# A minibinder against 3-hydroxylacyl-ACP dehydratase

The target is 3-hydroxylacyl-ACP dehydratase from Pseudomonadota.

Target sequence: MCLLDMVELWSKSEIVCRTSSHRFPDNPLRANGALGIGNGIEYAAQAMAVHGALLADQDETPAVGYLTSVRDVHWQRTRLDDISSDLTIRAERISGNNINILYNFAVLAEGATLLTGRASVMLNTENL

Starting binder: QIPLPPPNSKVAVRLIEVDESAPDKDARIEEAKRRALESARSRAERYDYEVVNDPVVRYQSPDDSGIRPVVVFVLLRER

This is the structural model for those sequences.
Amino acid sequence: MCLLDMVELWSKSEIVCRTSSHRFPDNPLRANGALGIGNGIEYAAQAMAVHGALLADQDETPAVGYLTSVRDVHWQRTRLDDISSDLTIRAERISGNNINILYNFAVLAEGATLLTGRASVMLNTENL
Amino acid sequence: QIPLPPPNSKVAVRLIEVDESAPDKDARIEEAKRRALESARSRAERYDYEVVNDPVVRYQSPDDSGIRPVVVFVLLRER
């Protein structure tokens, strides 16, 4: 399922996305009628995937990435579905090489941080 | 060949996963294009942007299970 609507800006090191899908009653990530804050990690993962697709050279096939670890996760809310404004998803590359990339990520609404963490992404170059 | 969106651009996006063997693969990609265009047009109505009506489809390599991520982009341009 596509969770993201827009890329608001992106660069070599950063992507900022926007979405309203957290409000959709038929969002498949809902459990017991609620979209839990932990699902913000899936939003961040999709932002990182989109970032990789934008960064790859036009004549190259982007390598598929795997989220291999998530660390230092902090949150300020327990659920996302009751937020009436759009979510902003920010992902920033901290370090990495052509195989392993470290991102800081954040999920925000109305200028307030809801969820932060760090994620490791491994690119699978074997299927290129 | 349609150019990729430039850095610092606003882009409507749809990320889907496609099984290359599925009979509805092409229909799912066309739906993603349609939805990305809808998002772009909705943003352009509210703000002073132009929609570049030329969706870019970016296929990624398949994962270990043979599922291929596909990202659809629709560029918005400031007037």

Every structure and binding outcome described here comes from computation, not from experiment.

## The first strand and the loop before it

The binder bearing V11A is predicted to underperform the starting design. Position 11, in the binder's first strand, pairs backbone to backbone with target V7, and alanine preserves that pairing. Elsewhere, binder I2 loses its hydrogen bond to target Q58, binder L4 stops packing against Q58, and binder V13 loses contact with target D5. Valine favors strand geometry more than alanine does, so it may help align the neighboring segments.

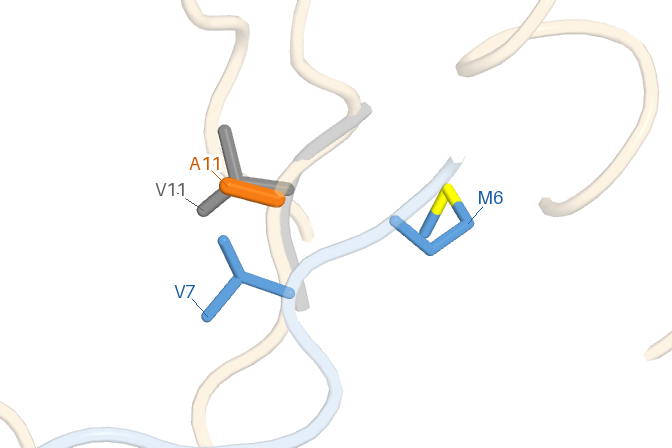
V11A beside target M6 and V7, with the old side chain in gray, the new one in orange and target residues in blue. Throughout, dashed lines are the polar contacts of just the one model drawn; the text counts only contacts that most of the models share.

For V11F, predicted binding worsens sharply. The model finds no reliable placement for this candidate, so its contacts cannot be read. Taken with the alanine result, this suggests that valine's compact, branched shape suits the position.

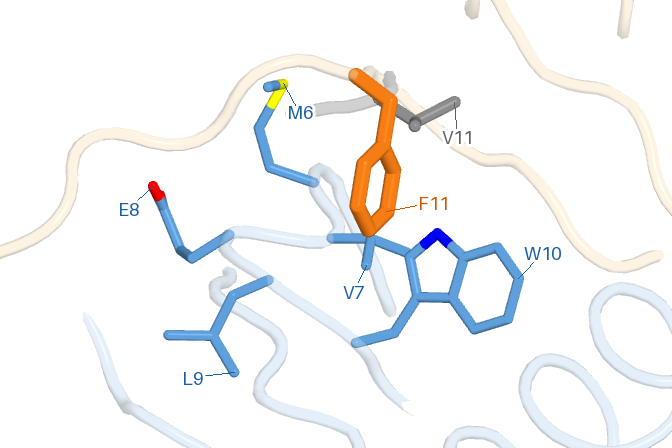
V11F laid onto the earlier design's pose, with target M6 through W10.

The model indicates that K10V leaves binding about as strong as in the starting design. Binder K10, in the loop before the strand, forms a salt bridge with target E8. The valine candidate docks differently, packing against target L67 and hydrogen bonding through its backbone to E42. Because the arrangement changes, the tie says little about the salt bridge's worth, and lysine stays.

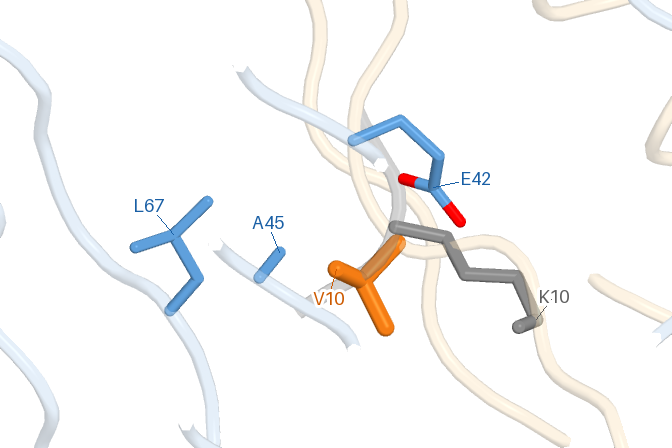
K10V with the old binder laid onto the new pose, near target E42, A45 and L67.

With P7E, the binder is predicted to hold the target more tightly. Proline at this loop position packs against target W10. Glutamate keeps that contact, extends it to S11 and hydrogen bonds to the backbone of K12. The benefit could come from the longer reach or from freeing the backbone of proline's ring, and it comes despite binder D64 now lying near the like-charged target E126. This candidate becomes the best design so far.

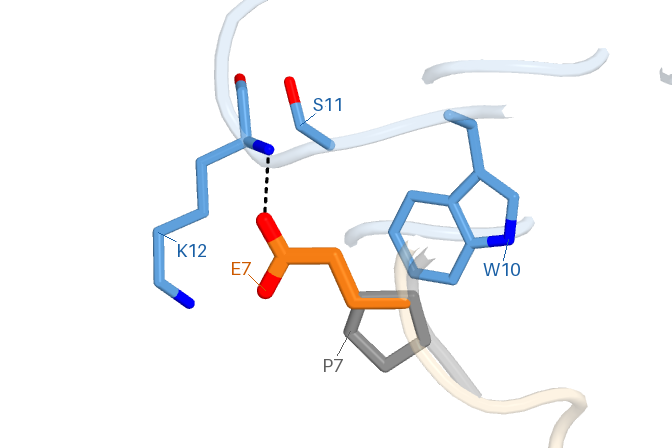
P7E beside target W10, S11 and K12.

## The third strand and the surrounding loops

The candidate carrying R58V is expected to fall short of the best design so far. From the binder's third strand, R58 hydrogen bonds to the backbone of target A53, A56, D57 and E60, and packs against A56 and P62. Arginine's guanidinium group is well suited to gathering backbone carbonyls where a helix gives way to a loop. Valine cannot do this, and the binder shifts to another pose in which position 58 only grazes target V70.

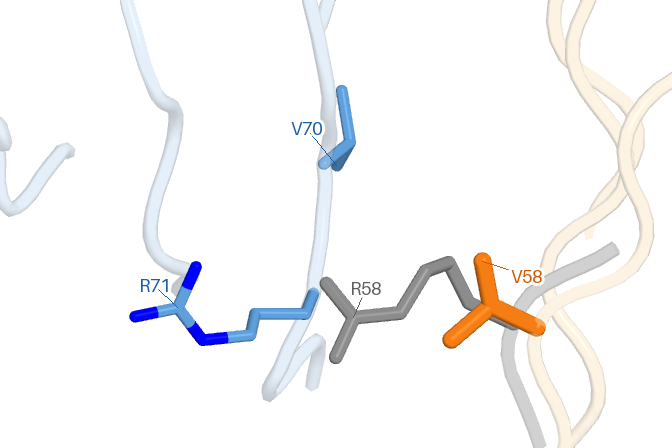
R58V with the old binder laid onto the new pose, near target V70 and R71.

In the case of D64P, computed binding holds steady. Proline removes the binder loop's negative charge near target E126 and makes only slight contact with Y66. Any repulsion there is perhaps mild, or its relief is offset by a stiffer loop. Aspartate is retained.

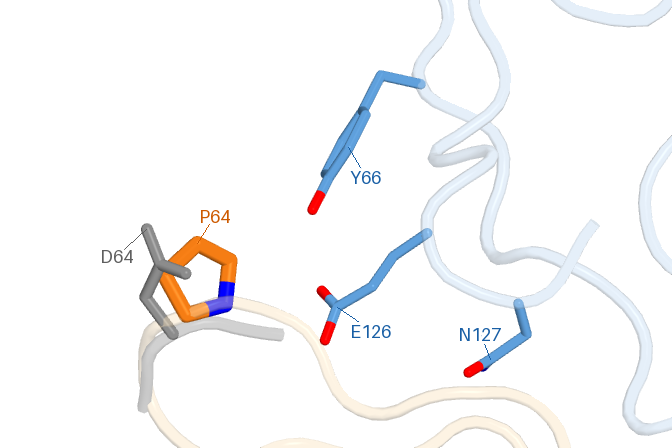
D64P near target Y66, E126 and N127.

According to the model, L4I leaves the strength of the interface essentially unchanged. In the binder's N-terminal loop, both isomers pack against target Q58 and hydrogen bond to it through their backbone. Hydrogen bonds from binder E7 to target K12 and from binder S9 to target W10 disappear at no evident cost. Either aliphatic shape seems acceptable, and leucine stays.

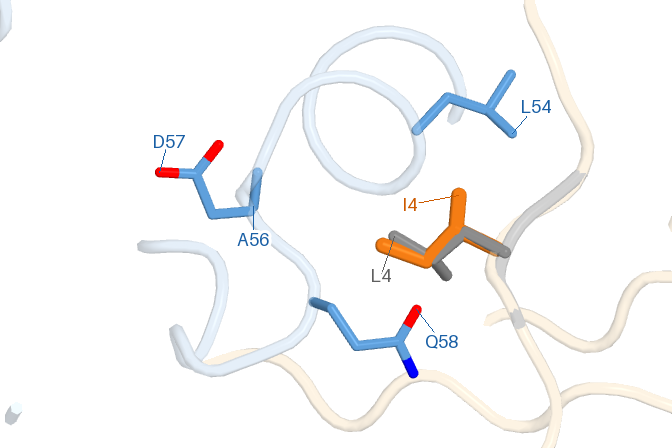
L4I beside target L54, A56, D57 and Q58.

With Q60M, the predicted grip on the target tightens. This binder loop residue packs against target P62 both before and after, and the S9 hydrogen bond to target W10 is lost, so the contacts alone do not explain the gain. Plausibly, a flexible nonpolar chain lies against the proline ring more comfortably than an amide that must shed water. M60 joins E7 in the best design so far.

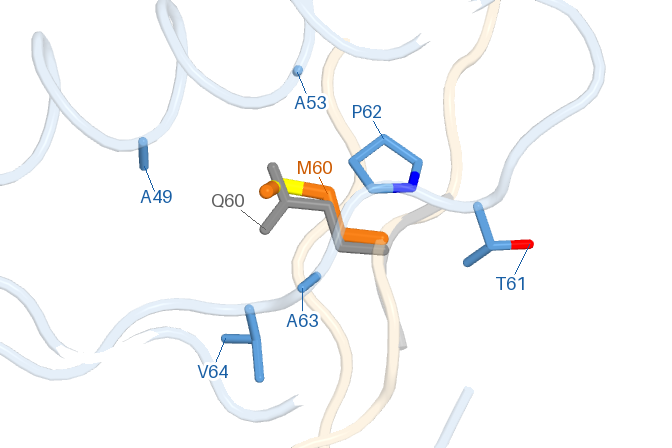
Q60M among target A49, A53 and T61 through V64.

The binder bearing M60Y is predicted to perform far below the best design so far. Tyrosine touches more of the target, packing against A53, P62, A63 and V64 and hydrogen bonding to the backbone of A49 and A53. However, binder I2 and L4 lose their backbone hydrogen bonds to target Q58, and binder S61 loses its bond to target V64. The rigid ring may make room for itself at the expense of these other attachments.

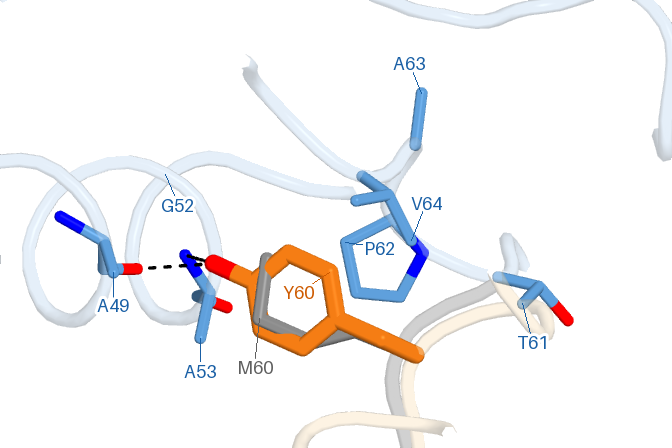
M60Y among target A49, G52, A53 and T61 through V64.

## The target's helix and the flanking contacts

For L15N, modelled binding worsens. Leucine, in the binder's first strand, packs against Q46 on the target's helix, whereas asparagine merely brushes target C2, A49 and V50. A smaller, polar side chain probably covers this largely nonpolar patch poorly, and a new contact between binder M60 and target A53 does not compensate.

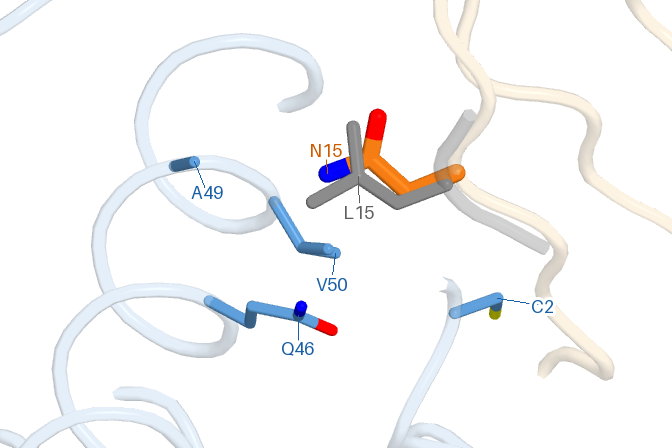
L15N near target C2, Q46, A49 and V50.

The model suggests that E7I preserves binding at about its present level. In the best design so far, binder E7 forms a salt bridge with target K12. Isoleucine gives this up but still packs against target W10 and S11, while binder S9 regains its bond to W10. Charge therefore looks dispensable, and the earlier gain may owe more to reaching S11 or removing proline. Glutamate stays.

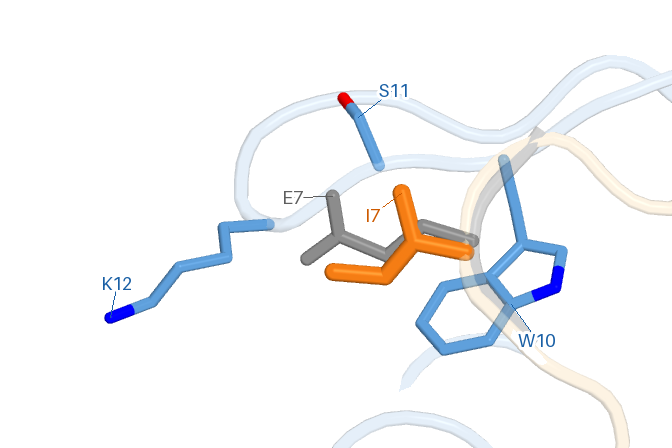
E7I beside target W10, S11 and K12.

With P5V+F73I, the binder is expected to hold the target much more loosely. Valine keeps the N-terminal loop's contact with target L54 and adds W10. In the fourth strand, F73 spans target V50, A53 and L54, but isoleucine reaches only L54. Backbone hydrogen bonds from binder I2 and L4 to target Q58, and from binder P6 to target W10, also vanish. Reduced hydrophobic cover and a looser loop are both plausible causes, and this candidate cannot separate them.

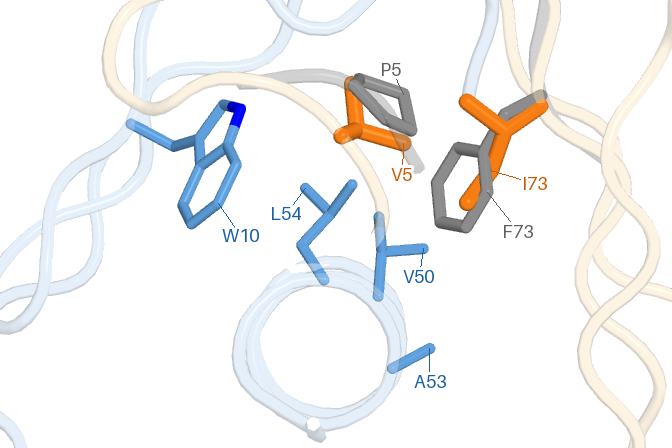
P5V+F73I with target W10, V50, A53 and L54.

The candidate carrying I2R+R58K is predicted to underperform the best design so far. Near the binder's N-terminus, arginine keeps isoleucine's backbone bond to target Q58. Lysine at position 58 still bonds to the backbone of target D57, Q58 and E60, but no longer to A53 or A56, and binder K10 and A12 lose contact with target M6. A single amino group may be unable to match arginine's spread of donors, although I2R could share the blame.

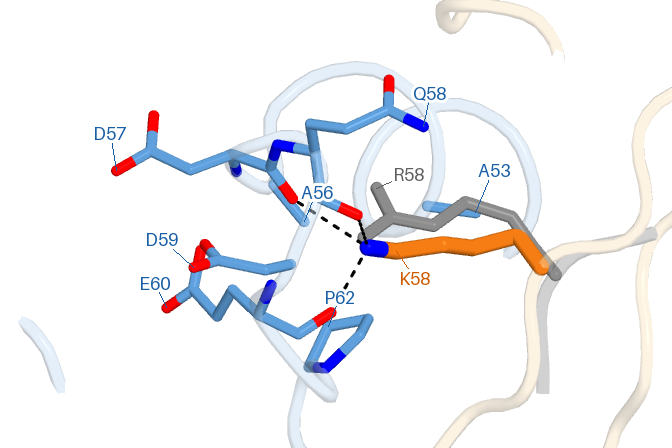
R58K beside target A53, A56 through E60, and P62.

## The N-terminal loop and the adjoining strand

In the case of P6A+R14K, computed binding deteriorates greatly. Lysine in the first strand reproduces arginine's contacts: packing against target C2, a hydrogen bond to the backbone of target L4 and a salt bridge with D5. Alanine loses proline's backbone bond to target W10 and makes no stable contact, while binder L4 loses its bond to target Q58. Suspicion falls on the loop, though neither mutation is tested alone.

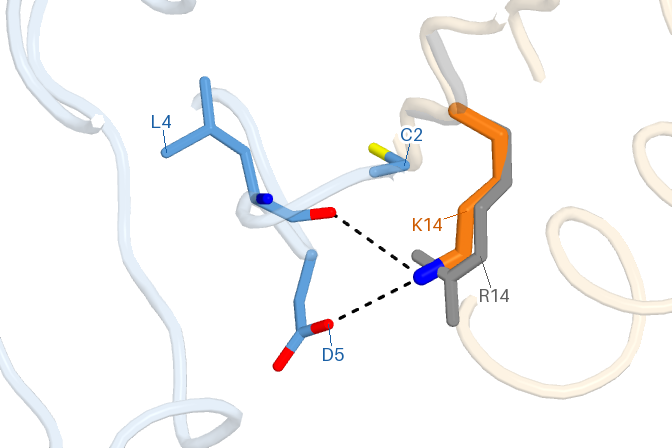
R14K beside target C2, L4 and D5.

The model indicates that L4H greatly weakens the interface. Histidine packs against target L54 and Q58 and hydrogen bonds to the backbone of L54, but leucine's backbone bond to Q58 is gone. Binder R58 also loses its bond to target A56. Since isoleucine is tolerated here, the flat, polar ring probably disturbs a fit that suits aliphatic side chains.

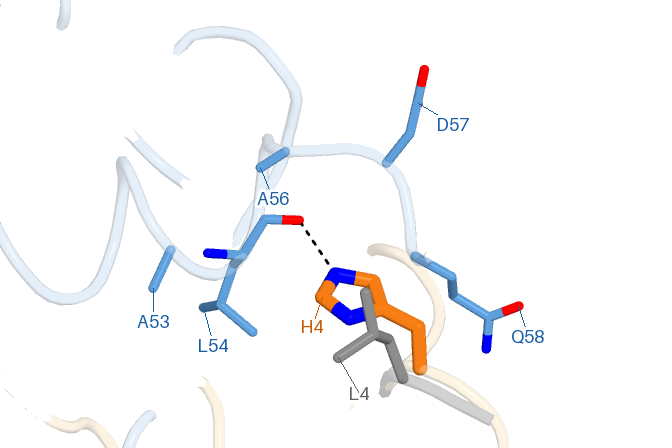
L4H beside target A53, L54 and A56 through Q58.

With P6E, predicted binding is far looser. Glutamate maintains the backbone bond to target W10, yet binder L4 again loses its bond to target Q58. Added packing of binder K10 on target E8 and binder V11 on target V7 does not make up for the change. Both candidates lacking P6 fare badly, which suggests that its ring shapes the loop running between target Q58 and W10.

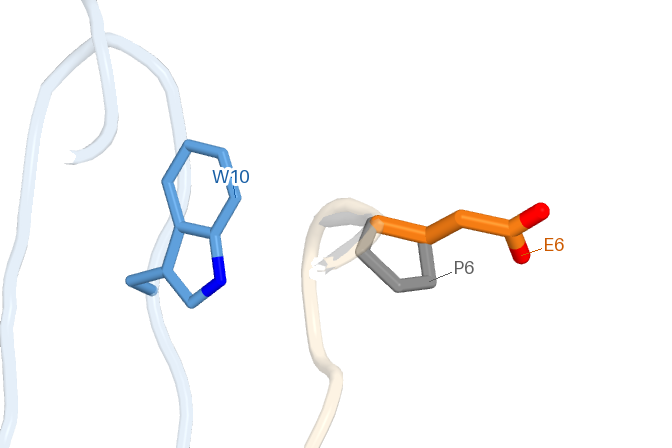
P6E beside target W10.

The binder bearing P3Y is expected to trail the best design so far. Both residues only skim target Q58, but with tyrosine the neighboring binder L4 loses its backbone bond to that residue. This proline, too, may contribute by restraining the loop.

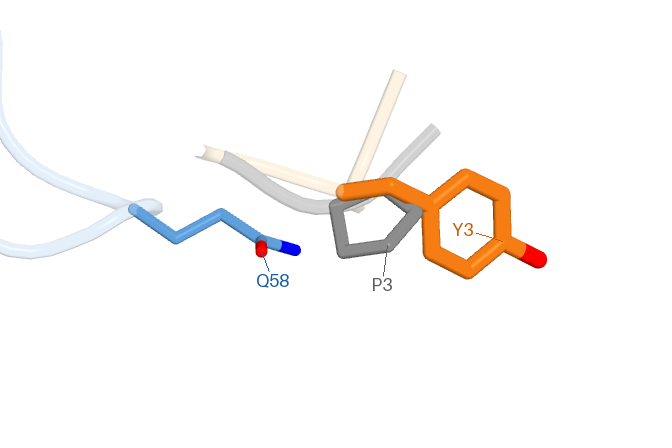
P3Y near target Q58.

For N8G+L15Y, modelled binding improves. Glycine retains the loop's backbone pairing with target W10, tyrosine retains the strand's packing against target Q46, and binder S9 recovers its hydrogen bond to W10. That bond has come and gone without tracking the outcomes, so it is a weak explanation. Glycine may ease the turn, or tyrosine may cover the helix better, but neither can be credited separately. Both mutations are kept.

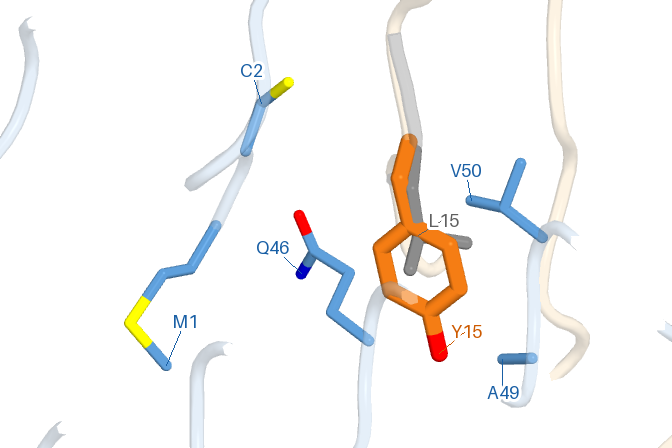
L15Y near target M1, C2, Q46, A49 and V50.

## The complete interface

The best design overall carries P7E+N8G+L15Y+Q60M. It is predicted to bind far better than the starting design, and its interface is modelled with confidence.

Final binder: QIPLPPEGSKVAVRYIEVDESAPDKDARIEEAKRRALESARSRAERYDYEVVNDPVVRYMSPDDSGIRPVVVFVLLRER

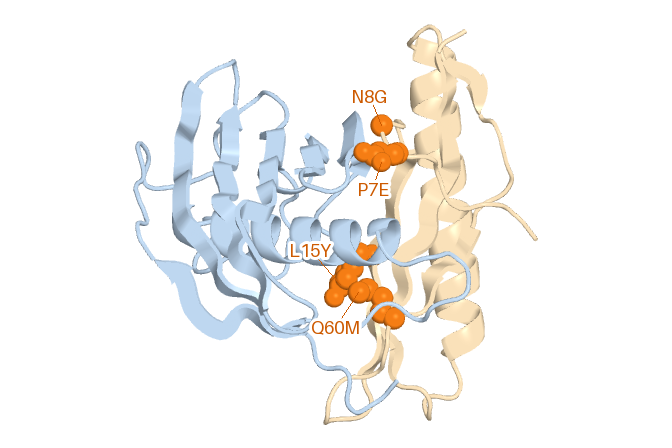
The whole final complex, with the target in pale blue, the binder in pale orange and the side chains that differ from the start as orange spheres.

The predictions favor a binder that pairs its backbone with target D5, V7 and W10, here through V13, V11 and G8, with valine preferred to alanine or phenylalanine at position 11. On the target's helix, they favor a sizeable residue at binder position 15 against Q46, and retaining F73 over V50, A53 and L54, though F73 was changed only alongside another mutation. Beyond the helix, arginine at binder position 58 suits the target's exposed backbone, and flexible, nonpolar methionine at 60 suits target P62.

The binder's N-terminal loop does best with its prolines at 3 and 6, probably also at 5, and an aliphatic residue at 4. Every candidate that loses the backbone bond from position 4 to target Q58 is predicted to bind more weakly. Negative charge at binder positions 7 and 64 appears optional. The changes to avoid are those that loosen this loop, put asparagine at 15, or place aromatic rings at 4, 11 or 60, even when a ring adds contacts of its own.